Mutations in a minibinder against Protein yippee-like

The starting design was a 75-residue minibinder that lay against its target, a eumetazoan Protein yippee-like, with two helices and the loop between them. All structures and binding outcomes described here were predicted by computation, and none was measured.

Target sequence: MGRIFLDHIGGSRLFSCAACDTILTNRSELISTRFTGATGRAFLFNRVVNLSYRYDVQDRVMLTGRHMVRDVSCKNCDAKLGWIYEFATEDNQRYKEGRVILERALVTESDGIDEHMGDD

Starting design: GAAEQAARRREYERLRRRFIALQIGFNNDRAAVMRRLGSYSPEQRRQAGQMLRDNYEEMMETLEELIEAWIKLNQ

Here is the predicted structure of the unmutated complex.
């Protein structure tokens, strides 16, 4: 299992890859819990680390318009995790650009461990 | 103490930023839905309505948390 050169992200309450426990992001980056992905509910995050971005850009027609996305997977174990919004065709949707969806079923949320407010 | 007050300020600021992001998302998604409403199928109309309700509920829940955090910070 090659876990070299993984990025660090601090903060309280962490989100990790459900398959290999690689840390991906934290509660401070969480924007919404009410998005929808292939496995059900999905989280929208402002910033996520330790991802591999799939080469192909997909054109997805969503309820709110057309978006260009890339699937993302865990950098450590290659498990599929969600997608990143690369480009939105409508100005009112550009707020999503650069933000990452992680499917709730595919990540593990640490519970209460990081309620320390960075006092370490 | 000072550490506790700093922690309360960090939580308040986190919630404030999240609420602003949710508000922007809700307003923008609502605008996009309203512009496309005439082109939706009945199923798409239902899904769009549910999406906006979910977004609104999350935004309002976050606002309630933000108000509570503000009160704690200013105690």
């Amino acid at each position: 299992m090659g876990r070299i050169f993984l990025d660090h992200i601090g903060g309280s309450r962490l989100f990790s890859c459900a398959a290999c426990d690689t840390i991906l992001t934290n509660r401070s980056e969480l924007i919404s819990t009410r998005f929808t992905g292939a496995t059900g509910r999905a989280f929208l995050f402002n910033r996520v680390v330790n991802l591999s971005y799939r080469y192909d850009v997909q054109d997805r027609v969503m309820l709110t318009g057309r978006h260009m996305v890339r699937d993302v997977s865990c950098k450590n174990c290659d498990a599929k995790l969600g997608w990143i919004y690369e480009f939105a065709t409508e100005d009112n949707q550009r707020y999503k650009e650069g933000r990452v969806i992680l499917e709730r079923a595919l990540v593990t949320e640490s519970d209460g461990i990081d309620e320390h407010m960075g006092d370490d | 103490g000072a550490a506790e007050q700093a922690a309360r300020r960090r939580e308040y600021e986190r919630l404030r930023r999240r609420f602003i992001a949710l508000q922007i998302g809700f307003n923008n998604d609502r605008a996009a839905v309203m512009r496309r409403l005439g082109s939706y199928s009945p199923e798409q109309r239902r899904q769009a309505g549910q999406m906006l309700r979910d977004n609104y509920e999350e935004m309002m829940e976050t606002l309630e948390e933000l108000i509570e955090a503000w009160i704690k910070l200013n105690q």

The binder's first helix ran from target Arg27, past Ile31, to the target surface around Thr64, Glu90 and Tyr95. The loop and the beginning of the second helix met target Leu63. Farther along, acidic side chains on that helix faced target Ser32, Thr33, Arg34 and Arg41. Each variant was made from, and compared with, the working design, meaning the best design up to that point.

Variant 1. Binder Gly25, in the first helix and only just within reach of target Tyr95, was mutated to Arg. The variant was predicted to bind far worse and was dropped. It could not be placed reliably on the target, perhaps because a charged group was poorly suited to the largely nonpolar surface of target Phe35, Leu44 and Tyr95.

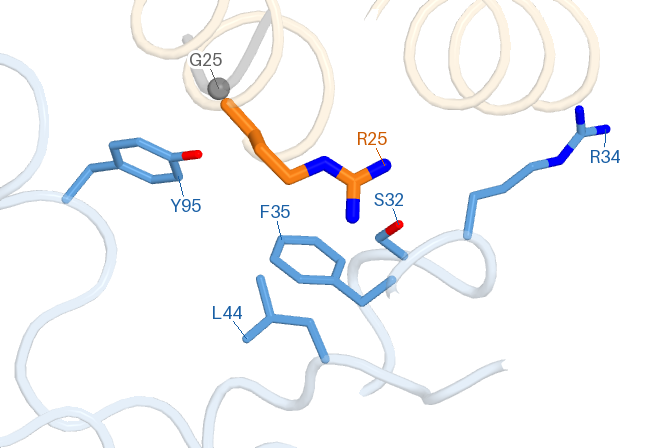
Gly25 to Arg, laid onto the earlier design's pose, with the old residue in gray, the new one in orange, and target residues including Phe35, Leu44 and Tyr95 in blue. Each close-up shows one of several predicted models, with close polar atoms joined by dashes; the discussion ignores those that don't recur across predictions.

Variant 2. Gln44 to Ser shortened a side chain on the binder's second helix that had rested against target Leu63. It came out behind in the prediction. Serine only grazed the leucine, which suggested that the length of glutamine helped to cover this nonpolar side chain.

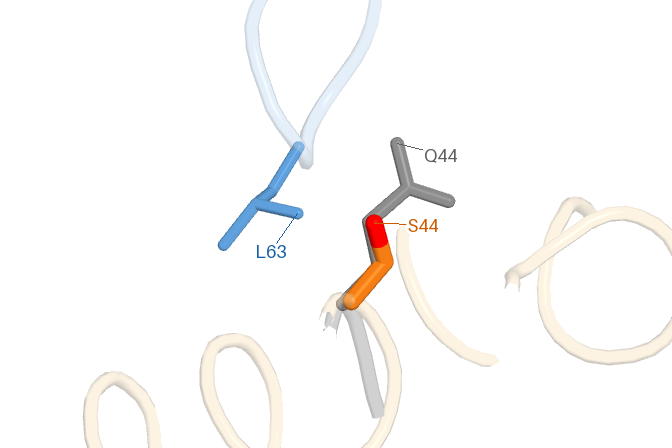
Gln44 to Ser, beside target Leu63.

Variant 3. Binder Arg18, in the first helix, lay against target Ile31 and hydrogen-bonded to its backbone. Mutating it to Tyr gave a variant that was far inferior by the score. No dependable bound arrangement emerged. A rigid ring probably could not reproduce the way arginine extends a hydrogen-bond donor on a long, flexible stem.

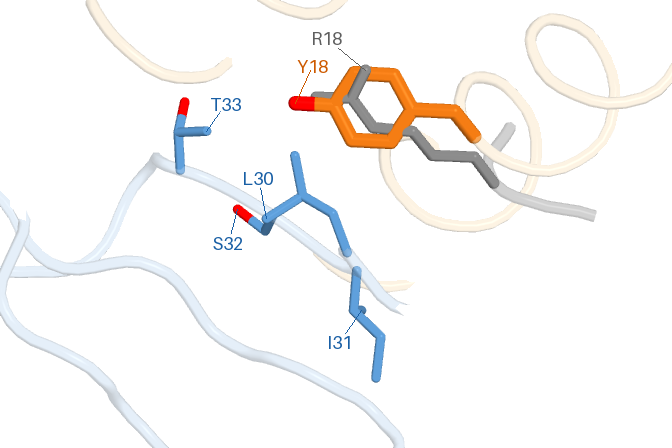
Arg18 to Tyr, with target Leu30, Ile31, Ser32 and Thr33.

Variant 4. Tyr40 to Trp enlarged the binder loop residue that leaned on target Leu63 and hydrogen-bonded to its backbone. Predicted binding was much worse. The binder's position became uncertain, possibly because the broader indole did not fit where the single ring had sat.

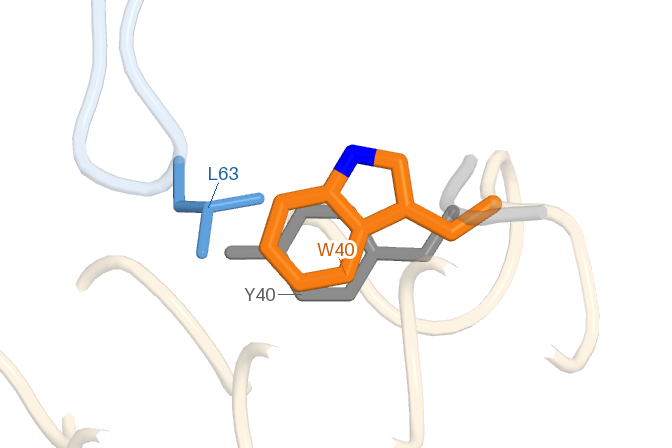
Tyr40 to Trp, beside target Leu63.

Variant 5. Tyr40 to Met replaced the same binder ring at target Leu63 with a flexible, nonpolar chain. This variant fell far behind in the prediction. It too lacked a trustworthy placement, so nonpolar character alone seemed insufficient at this loop position.

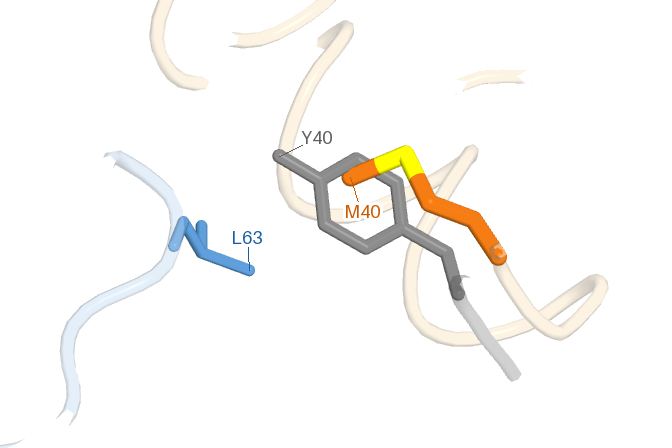
Tyr40 to Met, laid onto the earlier design's pose, with target Leu63.

Variant 6. Binder Gly25, with its marginal contact to target Tyr95, was mutated to Met. The variant was predicted to bind better and became the working design. Met25 settled against target Phe35 and Tyr95, while binder Leu22 lost its contact with target Ser32. Methionine probably filled space beside the two aromatic rings that glycine had left empty. Since arginine is also long, its earlier result more likely reflected charge or shape than a simple lack of room.

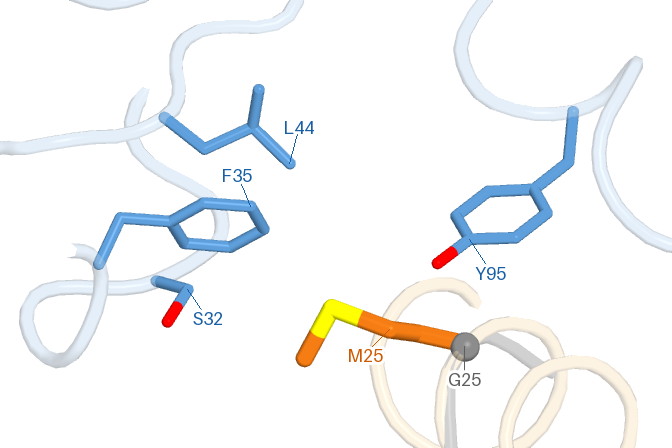
Gly25 to Met, with target Ser32, Phe35, Leu44 and Tyr95.

Variant 7. Tyr40 to Phe removed the hydroxyl from the binder loop residue that hydrogen-bonded to the backbone of target Leu63. The prediction was about level, and tyrosine was retained. Phe40 still lay against the leucine, without the hydrogen bond. Nearby, binder Arg36 left target Thr64 and gained a hydrogen bond to the backbone of target Met62. The fit of the six-membered ring therefore appeared to matter more than its hydroxyl, although the new bond may have offered some compensation.

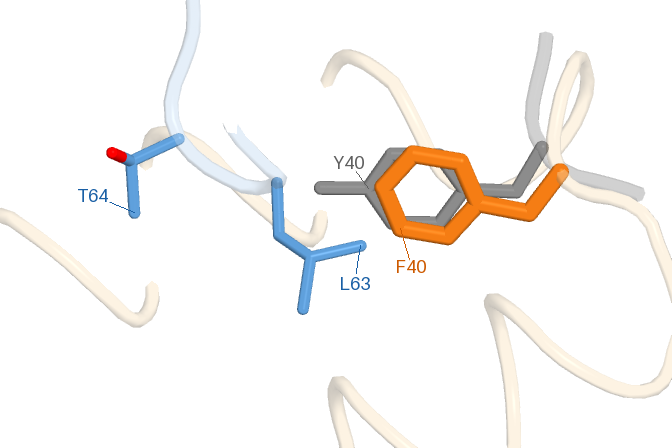
Tyr40 to Phe, with target Leu63 and Thr64.

Variant 8. Binder Leu22, a first-helix residue in contact with target Ile31, was mutated to Asp. The result was far inferior by the score. The complex had no reliable geometry, and a likely cause was the exchange of a nonpolar contact for a short carboxylate, which is costly to shield from water beside an isoleucine.

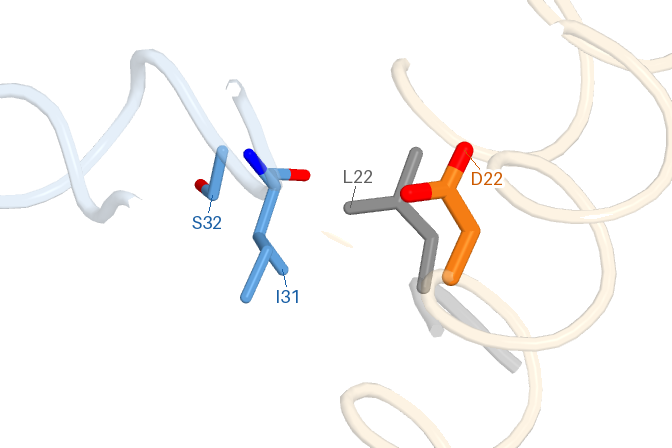
Leu22 to Asp, with target Ile31 and Ser32.

Variant 9. Glu11 to Met removed the charge from a residue early in the binder's first helix that had formed a salt bridge with target Arg27. Predicted binding was essentially unchanged, and Glu11 stayed. Methionine found no lasting partner, while binder Arg36 gained a packing contact with target Glu90. The lost salt bridge, at one end of the interface, probably contributed little, as is common where water competes for both charges.

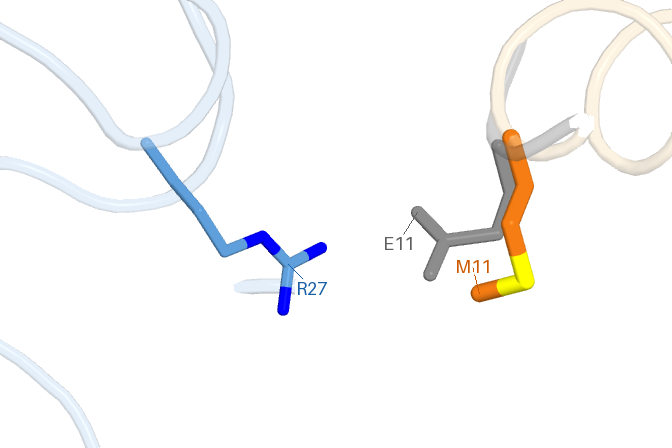
Glu11 to Met, near target Arg27.

Variant 10. Tyr40 to Asp put a small acid in place of the binder ring that covered target Leu63. The variant was predicted to bind much worse. Asp40 made no persistent contact with the target. Binder Gln44 also lost target Leu63 and binder Arg36 lost target Thr64, although binder Met51 now reached the leucine. Removing the ring seemed to unsettle the packing around the loop.

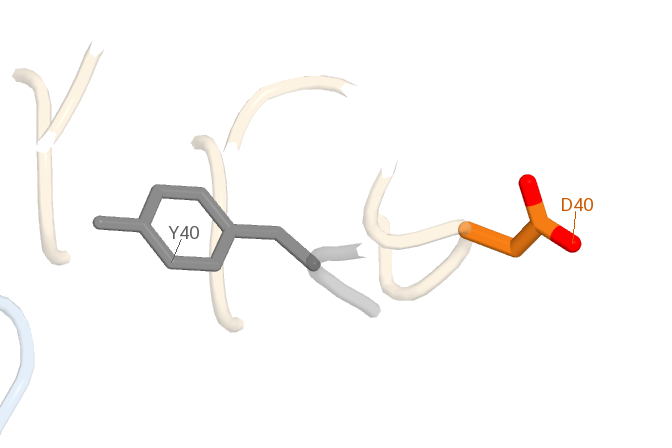
Tyr40 to Asp, with the old binder laid onto the new pose and no target residue near enough to draw.

Variant 11. Binder Arg18, which by now lay along target Leu30 and Ile31 and still bonded to the Ile31 backbone, was mutated to Leu. It came out far behind in the prediction. Leucine kept a contact with Ile31 but offered no hydrogen bond and did not reach Leu30. Together with the tyrosine variant, this pointed to a need for both the reach and the polar tip of arginine.

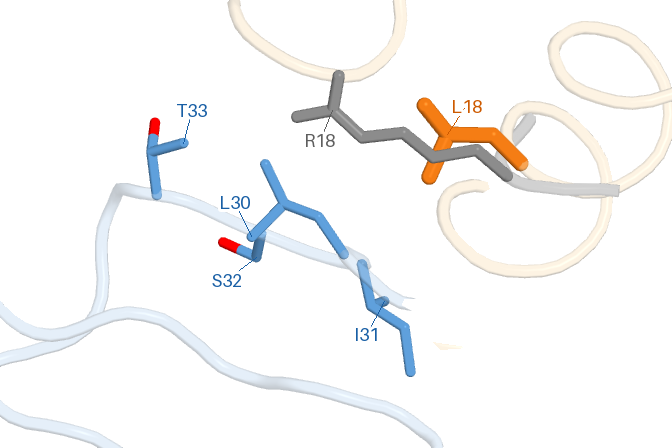
Arg18 to Leu, with target Leu30, Ile31, Ser32 and Thr33.

Variant 12. Binder Glu58, in the second helix, hydrogen-bonded to target Ser32 and Thr33, including the Thr33 backbone, and rested against Ser32 and Arg34. Its mutation to Met was far inferior by the score. Methionine preserved the packing but none of the hydrogen bonds. Because the two side chains are similar in length, the carboxylate's polar interactions were the likely source of the difference.

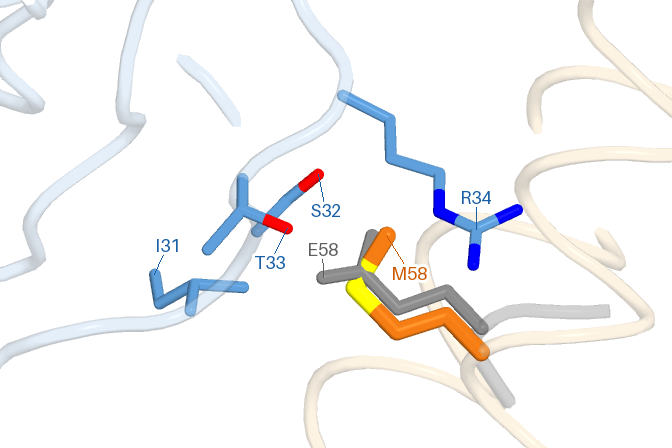
Glu58 to Met, with target Ile31, Ser32, Thr33 and Arg34.

Variant 13. The binder's own Leu63, a second-helix residue with no sustained target contact, was mutated to Gly. The variant came out ahead in the prediction and became the working design, with Met25 carried along. Gly63 did not engage the target either, so the contacts did not explain the gain, and glycine ordinarily makes a helix less stable.

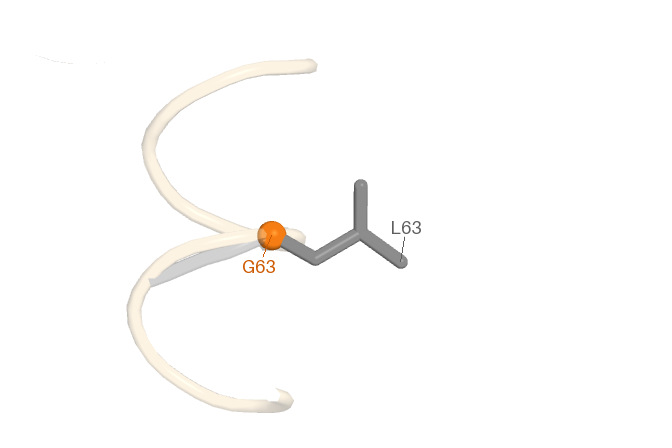
Binder Leu63 to Gly, with no target residue close enough to be shown.

Variant 14. Ala32 to Pro changed a small residue in the binder's first helix that sat against target Thr64. Predicted binding was far worse. Proline touched target Thr64 and Asn92, and binder Asn28 gained hydrogen bonds with target Asn92 and Gln93. However, binder Arg18 lost target Leu30, and binder Arg36 lost Thr64. Proline lacks the backbone NH that a helix needs, so it may have distorted the helix at a cost that the added contacts could not repay.

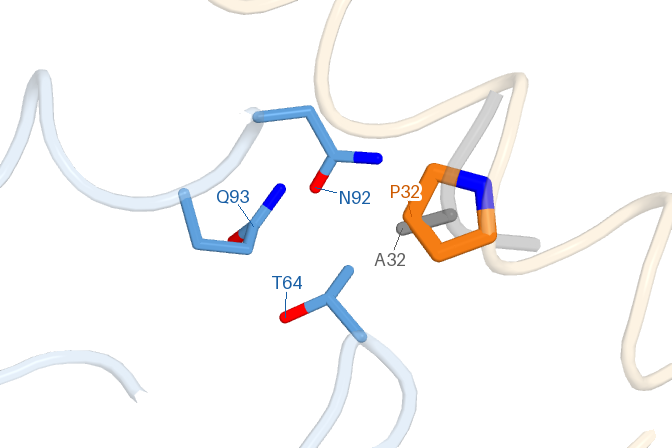
Ala32 to Pro, with target Thr64, Asn92 and Gln93.

Variant 15. Binder Arg35, in the first helix, was mutated to Leu. It had formed a salt bridge with target Glu90 at the start, but in the working design it only brushed Glu90 and Asn92. The two designs were about equal by the score, and arginine was kept. Leucine just skimmed target Asn92, consistent with a position that added little to the interface.

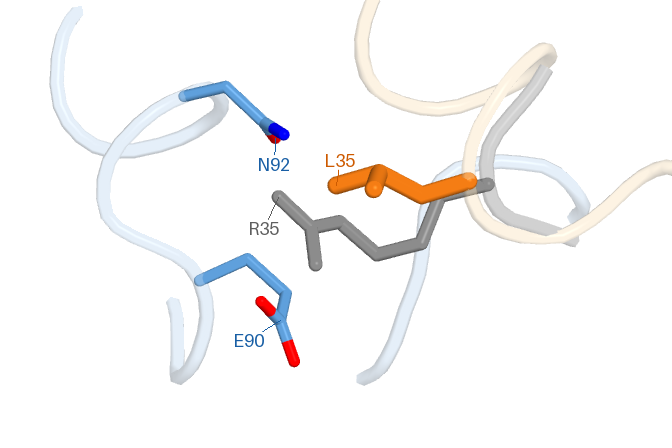
Arg35 to Leu, with target Glu90 and Asn92.

Variant 16. Arg36 to Phe altered a residue late in the binder's first helix that lay over target Thr64 and Gly65 and formed a salt bridge with target Glu90. The variant was predicted to bind about as well and was not carried forward. Phenylalanine made contact with the same residues without the charge pairing, suggesting that covering this surface with a ring could substitute for the salt bridge.

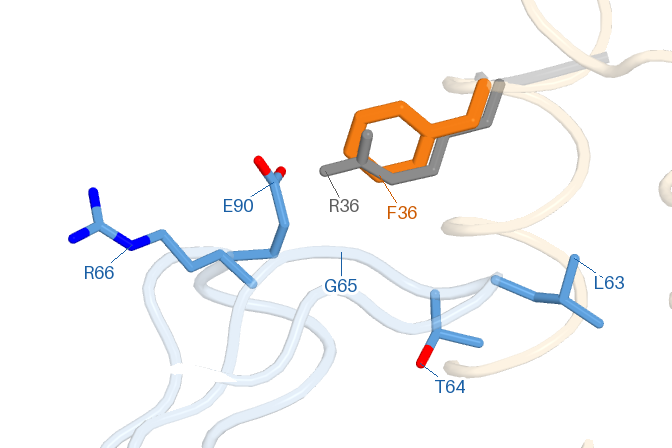
Arg36 to Phe, with target residues including Thr64, Gly65 and Glu90.

The best design overall was variant 13, which combined Gly25 to Met with Leu63 to Gly. It was predicted to bind far better than the starting design, and its interface was modelled with confidence.

Final design: GAAEQAARRREYERLRRRFIALQIMFNNDRAAVMRRLGSYSPEQRRQAGQMLRDNYEEMMETGEELIEAWIKLNQ

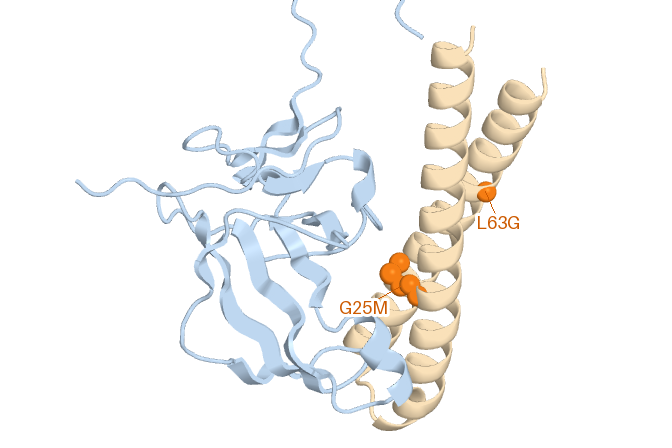
The whole final complex, with the target in pale blue, the binder in pale orange, and the mutated residues Met25 and Gly63 as orange spheres.

Against this target, the predictions favored polar anchors combined with closely fitted nonpolar contacts. Along target Leu30 to Arg34, they favored a long hydrogen-bond donor at binder position 18 (Arg), a carboxylate at 58 (Glu) and a nonpolar side chain at 22 (Leu). Against target Phe35 and Tyr95, they preferred a flexible, uncharged Met at binder position 25. Target Leu63 was best covered by Tyr or Phe at binder position 40, supported by the reach of Gln44. Binder Asp29, Asp54, Glu57 and Glu61 also made polar contacts in the final design, but their importance was not tested.

The predictions tolerated individual nonpolar replacements at binder positions 11, 35 and 36, and favored Gly at binder position 63 for no evident interface reason. They argued against Arg at 25, Asp at 22, a short Ser at 44, and Trp, Met or Asp at 40, as well as against giving up the hydrogen bonds at 18 or 58 or placing proline in the first helix at 32.